Minibinder design against Plasmodium tubulin-specific chaperone A

Target sequence: MEYMALELKLLKINHGAVRRLLKELIFYEEEEKELRSKLNTLKDENKGENEIKRAKDILEETVKVVPHINSSLQKSLKKLYETVYEKFPDILEINDKKVGISKKCTEEELKELFKTNYEEFRNEINIINQTLENVFLHIKDATLPSSKKSVISEPVLYQMEECIDI

Starting binder: GLSGEERRKDATFRILLEQRREAFAEYVKIRDRPENYSEEELDRANDEFFRLVSTLQAMIDAL

Predicted complex (target, then binder):
Amino acid sequence: MEYMALELKLLKINHGAVRRLLKELIFYEEEEKELRSKLNTLKDENKGENEIKRAKDILEETVKVVPHINSSLQKSLKKLYETVYEKFPDILEINDKKVGISKKCTEEELKELFKTNYEEFRNEINIINQTLENVFLHIKDATLPSSKKSVISEPVLYQMEECIDI
Amino acid sequence: GLSGEERRKDATFRILLEQRREAFAEYVKIRDRPENYSEEELDRANDEFFRLVSTLQAMIDAL
């Protein structure tokens, strides 16, 4: 694959996983809220035991789904950051949880690397950062993706969570 | 006890709830292995799970 095409494809795949899992998490959290509200309404209206039990059973299944989606979202974030570190060294860097162009890569060098894929690459970075902003706004208790043991084997990359890039 | 109509509704509901559980498990398998599956396969599995979620929600809303 020419012009970083394989690397860009991997980036898009891993970004797509994050984006999809965030949408799913939001959807199922909202479903949980709706089901809890429906259950309360059914109880307040003295609806039959069968209707209440059906609502409770769906709620129980939904409650089981949310933790799994949240766990998978955190794994997908880790994988996305690993892709940035491993496949885009000296091209991309992580600053303040967002993906940016590395200071080591000039705009001319970037255009030469990507050539006809340059605009697609830049658009992907923009969309990734929109996704990351939404993820971190939504997930208060998420394990931070820059954990040393889960992202990189080198000490310098371990410090990305605590330090802004040089 | 349940009436005959309520038994049929409950049986249908239980089948759909199990199908939802199975569809979620299939979706998770595909979602967690993006290198092994196409985007279309992922979308189809997600759409099937979502269809079952919506169907079950509609059942409790209609009652």

All structures and binding outcomes here are predictions from modeled target–binder complexes, not measurements.

Round 1. The predicted verdict on Leu2Ala+Leu17Val is reduced binding, so the starting binder remains the template, the best design so far. In the binder's opening loop, Leu2 only grazes target Asn50, and alanine finds no lasting partner. In helix 1, Leu17 lies against target Asp57 and Glu61, while valine meets Ile58 and Glu61. Binder Arg14 also loses its salt bridge to Asp57. Valine is shorter and less suited to a helix, which may matter, but neither mutation is tested alone.

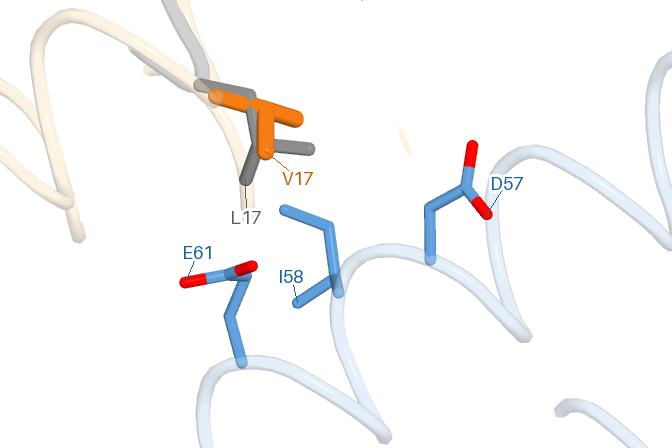
Leu17Val beside target Asp57, Ile58 and Glu61, with the old side chain gray, the new one orange and target residues blue. Each close-up shows one of several predicted models, with close polar atoms joined by dashes; only those that persist from model to model count as bonds in the text.

Round 2. Relative to the template, Leu42Tyr is predicted to leave complex formation about the same, and it is not kept. Both side chains rest against target Arg20 from binder helix 2. The long arginine side chain can probably accommodate an aliphatic or an aromatic neighbor.

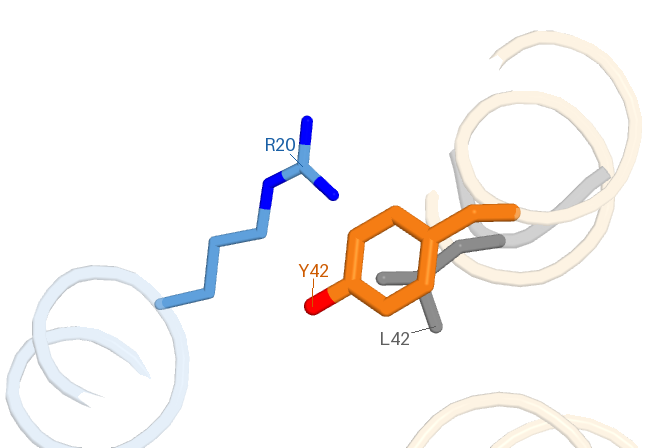
Leu42Tyr beside target Arg20.

Round 3. The predicted effect of Ile60Lys+Leu63Glu is far weaker target engagement, and the pair is dropped. In the template, Ile60 in helix 2 packs against target Arg54, Ala55 and Ile58, and the terminal Leu63 leans on target Glu51. The mutant has no reliably modeled binding arrangement. Lysine may be a poor fit for a largely nonpolar contact beside an arginine, and glutamate may repel Glu51, but their shares of the loss cannot be separated.

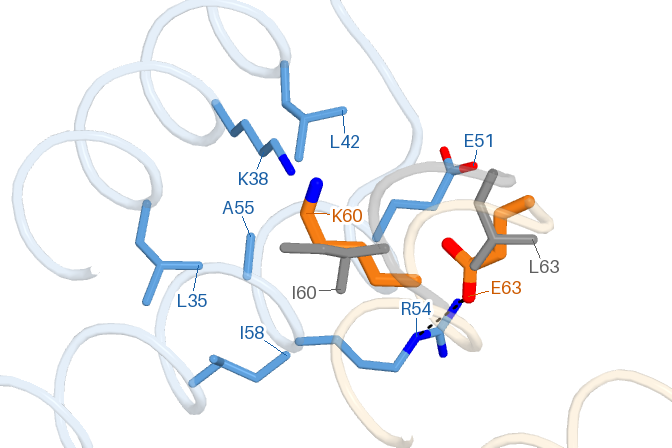
Ile60Lys+Leu63Glu with nearby target residues, including Lys38, Glu51, Arg54, Ala55 and Ile58.

Round 4. With Leu17Phe, predicted affinity is neither gained nor lost, and the template stands. The ring keeps leucine's contacts with target Asp57 and Glu61 and also reaches Ile58, while binder Phe24 slips off target Ile69. There appears to be room for a larger hydrophobic residue here, but no net reward.

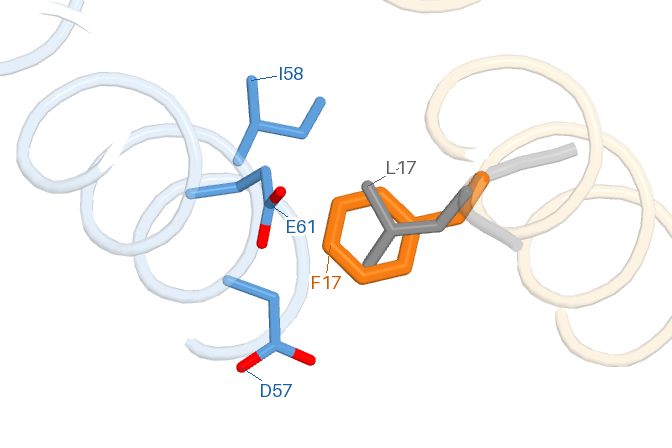
Leu17Phe beside target Asp57, Ile58 and Glu61.

Round 5. The binder with Asp43Glu is predicted to be comparable to the template and does not replace it. Asp43 in helix 2 forms a salt bridge with target Arg20, whereas the longer glutamate holds no stable contact. The bridge therefore seems dispensable, perhaps because water competes well for exposed charges.

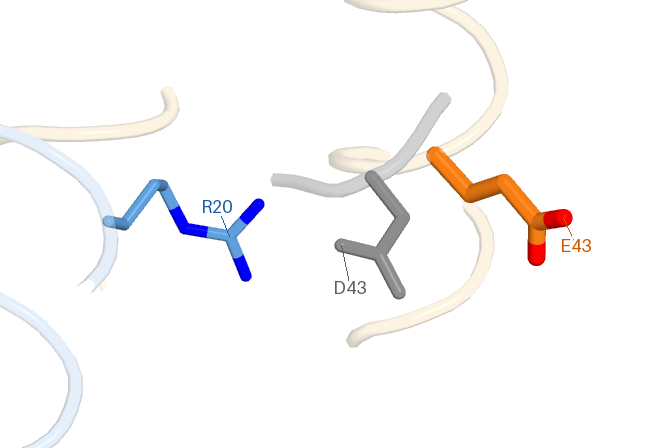
Asp43Glu beside target Arg20.

Round 6. Grafting Phe13Leu+Phe49Tyr onto the template loosens its predicted grip, and both mutations are discarded. Phe13 in helix 1 covers target Arg54 and Ile58, and Phe49 in helix 2 packs against target Tyr28. The mutations remove one aromatic ring and add a hydroxyl to the other. The resulting complex is too uncertain to show new contacts or to explain the decline.

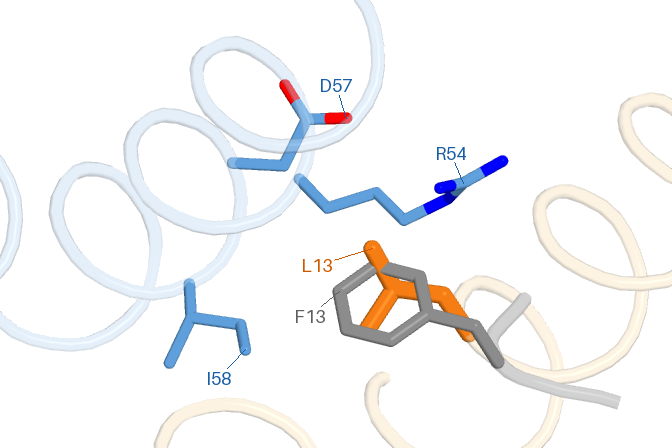
Phe13Leu beside target Arg54, Asp57 and Ile58.

Round 7. The predicted verdict on Phe13Trp+Ile60Leu is essentially unchanged binding, so neither is adopted. Tryptophan still covers target Arg54 and Ile58 and adds packing and a hydrogen bond to Asp57. Leucine retains isoleucine's partners and extends to target Lys38. Meanwhile, binder Arg14 loses its bridge to Asp57 and binder Phe24 leaves target Ile69, so gains and losses may cancel.

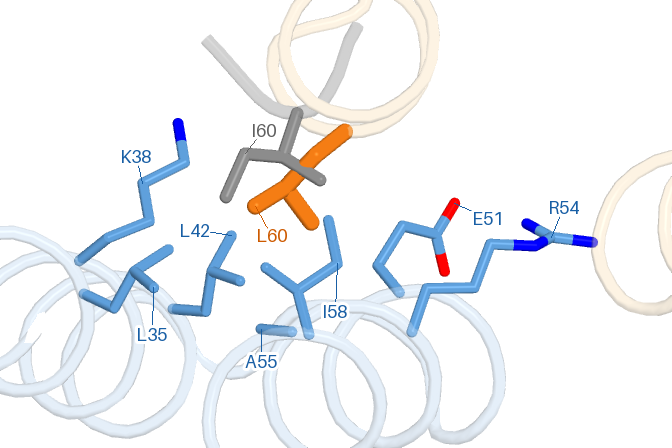
Ile60Leu with nearby target residues, including Lys38, Arg54, Ala55 and Ile58.

Round 8. Relative to the template, Leu2Glu seems to leave predicted complex formation unaffected, and it is set aside. The faint contact with target Asn50 disappears and nothing replaces it. This loop position probably faces mostly solvent, where a charge costs little.

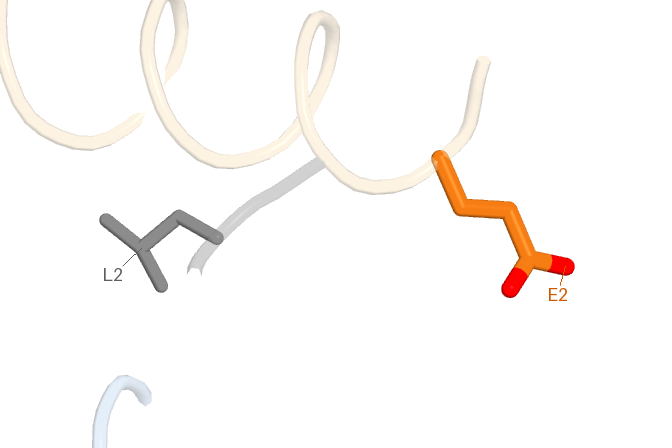
Leu2Glu, with the old binder overlaid on the new pose and no target residue near enough to draw.

Round 9. The predicted effect of Leu2Ile on target engagement is negligible, and the template is retained. Isoleucine is as hydrophobic as leucine, yet it does not maintain even the light touch on target Asn50. Binder Leu56 picks up target Ile58, as in several other neutral rounds, without evident benefit.

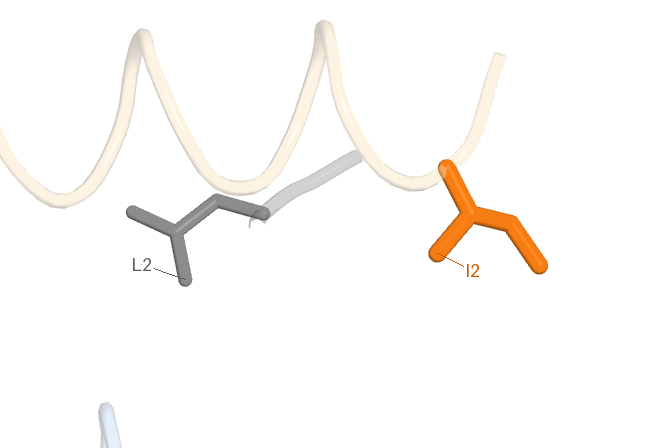
Leu2Ile, with the old binder superimposed on the new pose and no target residue within drawing range.

Round 10. As a result of Leu2Lys+Asp43Ser, predicted affinity neither rises nor falls appreciably, and the pair is not kept. Lysine does not hold on to target Asn50, and serine gives up the salt bridge to target Arg20 without finding another partner. This agrees with the single mutations at both positions, which suggest that neither contact bears much load.

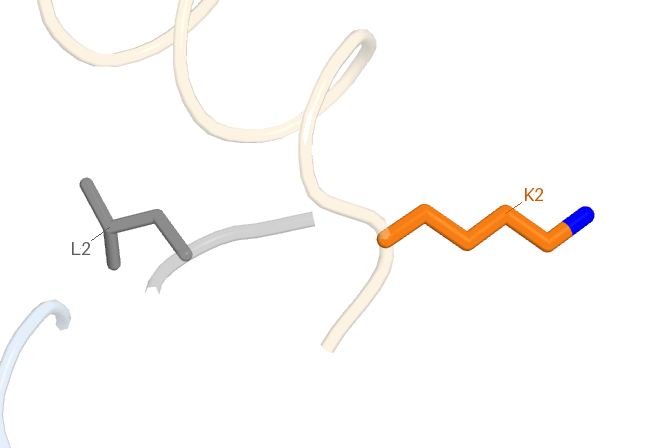
Leu2Lys, with the old binder laid over the new pose and no target residue close enough to show.

Round 11. The binder with Leu2Val is a predicted match for the template, which stays in place. Valine brushes target Asn50 much as leucine does. Position 2 thus appears largely indifferent to charge and shape, which points tentatively to Leu17Val as the cause of the loss in round 1.

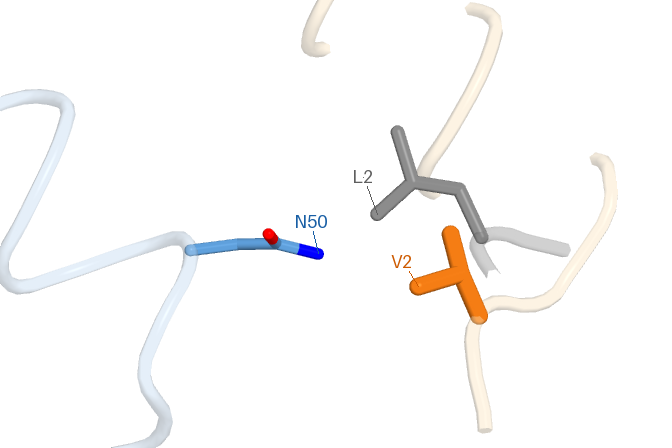
Leu2Val beside target Asn50.

Round 12. Grafting Leu42Trp onto the template leaves its predicted grip about the same, and the mutation is not taken up. The indole stays on target Arg20 and spreads to target Ala17, which binder Pro34 now also touches, while binder Leu17 loses target Asp57. As with tyrosine, the site seems to accept bulk without rewarding it.

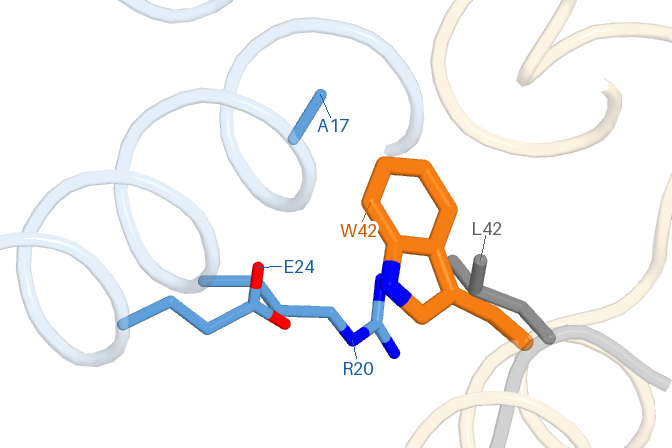
Leu42Trp beside target Ala17, Arg20 and Glu24.

Round 13. The predicted verdict on Asn46Gln is improved binding, and this design becomes the template. Asn46 in helix 2 only skims target Arg20, and glutamine lightly touches both Arg20 and Glu24. Elsewhere, binder Leu56 meets target Ile58 and the backbone of binder Leu63 hydrogen-bonds to target Lys38, but both also occur in round 11 without benefit. Glutamine's longer reach and greater helix preference may be the better explanation.

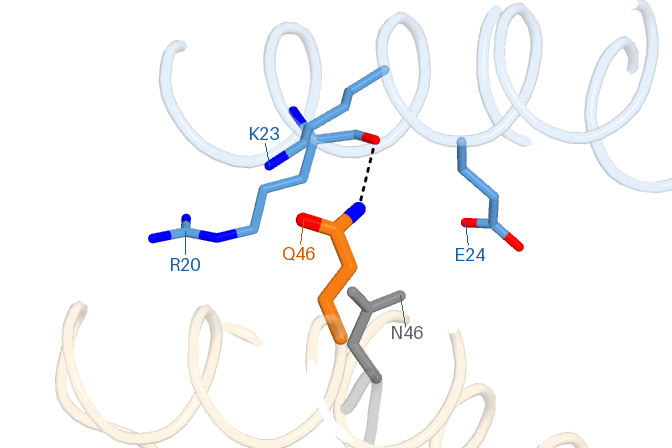
Asn46Gln beside target Arg20, Lys23 and Glu24.

Round 14. Relative to the template, Gln19Leu is predicted to favor complex formation strongly, and it is carried forward with Asn46Gln. Neither residue at this helix 1 position makes lasting contact with the target, so the effect is presumably indirect. Leucine may stabilize the helix or adjust how the binder's helices sit together. In the new model, binder Leu17 and Arg20 pack against target Ile58 and binder Glu39 gains a salt bridge to target Arg19, although some packing elsewhere is lost.

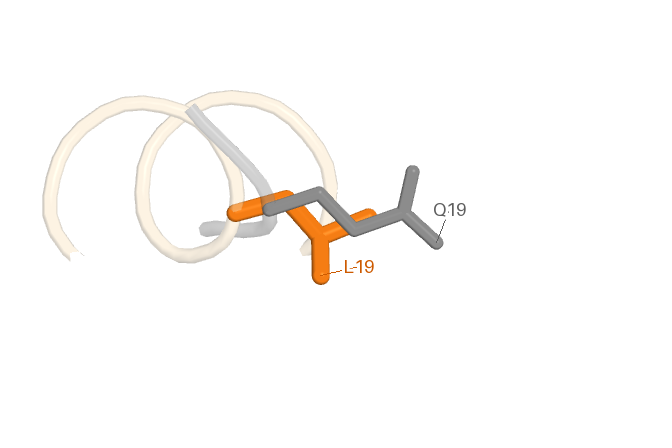
Gln19Leu, with no target residue near enough to draw.

Round 15. The predicted effect of Glu39Asp is a large drop in target engagement, so glutamate stays. From helix 2, Glu39 forms salt bridges with target Arg19 and Arg20, while aspartate makes no stable contact. Binder Leu17 and Arg20 also come off target Ile58. The charge is the same but the side chain is one methylene shorter, which suggests that reach is critical. Aspartate's lower helix preference may add to the cost.

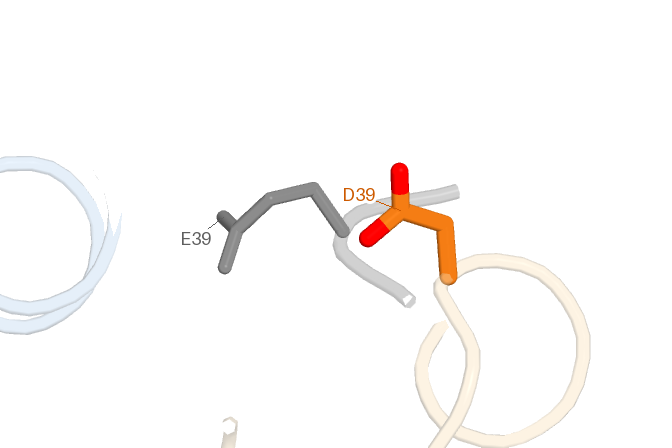
Glu39Asp, with the old binder overlaid on the new pose and no target residue close enough to draw.

Round 16. As a result of Phe13Ser+Phe49His, predicted affinity is gained, and both mutations join the template. Phe13 packs against target Arg54 and Asp57 in the previous model, whereas serine only grazes Arg54 and Ile58. Histidine trades phenylalanine's packing on target Tyr28 for a hydrogen bond. Binder Lys9 now lies along Arg54 despite their like charges, and binder Asp10 hydrogen-bonds to target Asn50. The pair may allow a better polar fit, but neither mutation can be credited alone. Since Phe13Leu+Phe49Tyr fares worse, simply shrinking residue 13 and making residue 49 more polar is no general rule.

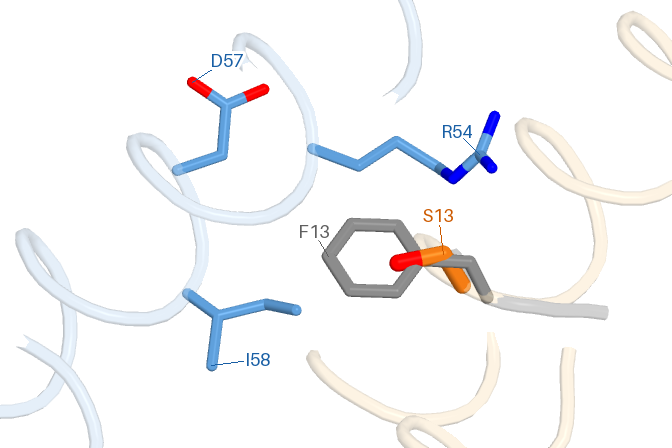
Phe13Ser beside target Arg54, Asp57 and Ile58.

Round 17. The binder with Phe24Tyr is predicted to be on a par with the template and is not adopted. Phe24 in helix 1 sits against target Tyr28, Val65 and Ile69. Tyrosine keeps Tyr28 and Val65, loses Ile69 and hydrogen-bonds to target Glu24. Either ring seems to serve this mostly hydrophobic patch.

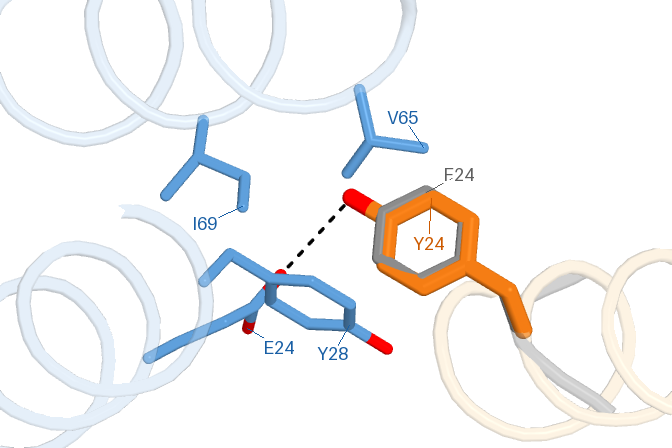
Phe24Tyr beside target Glu24, Tyr28, Val65 and Ile69.

Round 18. Grafting Arg21Glu onto the template leaves its predicted grip roughly unchanged, and arginine is retained. Arg21 in helix 1 packs against target Glu61 and forms a salt bridge with it, while glutamate places a like charge nearby. The contacts would suggest a penalty and do not explain its absence, though solvent may screen the charges.

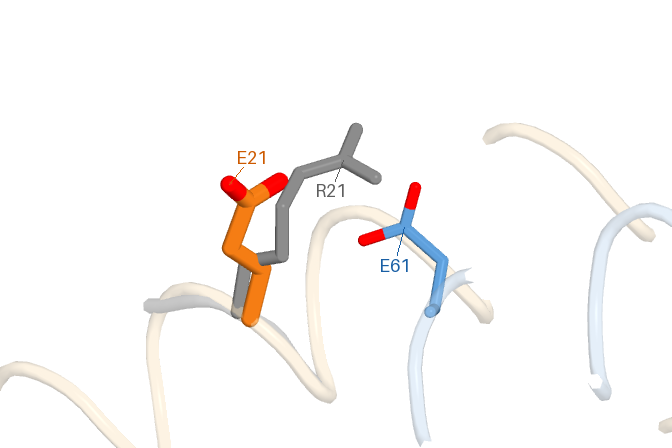
Arg21Glu beside target Glu61.

The best design is the template from round 16, carrying Phe13Ser+Gln19Leu+Asn46Gln+Phe49His. It is predicted to bind far better than the starting binder, and its interface is modeled with confidence.

Final binder: GLSGEERRKDATSRILLELRREAFAEYVKIRDRPENYSEEELDRAQDEHFRLVSTLQAMIDAL

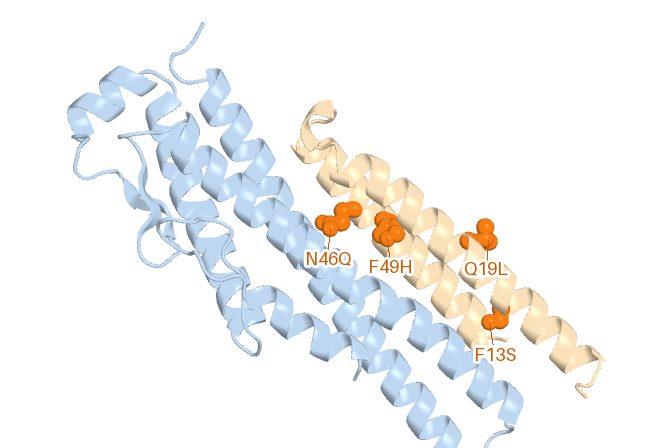
The whole final complex, with the target pale blue, the binder pale orange and side chains that differ from the start as orange spheres.

The predictions favor a binder that combines nonpolar packing on the target's helices with polar side chains of the right length. The clearest preference is for glutamate at binder position 39, reaching target Arg19 and Arg20. Glutamine is preferred to asparagine at 46, and in the final model it packs against target Arg20 and Lys23 and hydrogen-bonds to the Arg20 backbone. Leucine is favored at 19, away from the interface, and Ser13 with His49 is supported as a pair.

For packing, the models favor leucine or phenylalanine at binder position 17 and isoleucine or leucine at 60, around target Ile58, with an aromatic ring at 24 over target Tyr28 and Val65. Binder Phe50 and Val53 cover target Phe27, while binder Glu6 and Asp10 pair with target Arg54, binder Arg20 with target Glu31, and binder Arg31 with target Glu24. These last positions are untested, so their importance is inferred from structure alone.

Binder positions 2, 21, 42 and 43 tolerate the changes tried but offer no predicted gain. The predictions argue most strongly against shortening Glu39 and against charging positions 60 and 63 with Ile60Lys+Leu63Glu. They also disfavor Phe13Leu+Phe49Tyr and, more tentatively, valine at 17.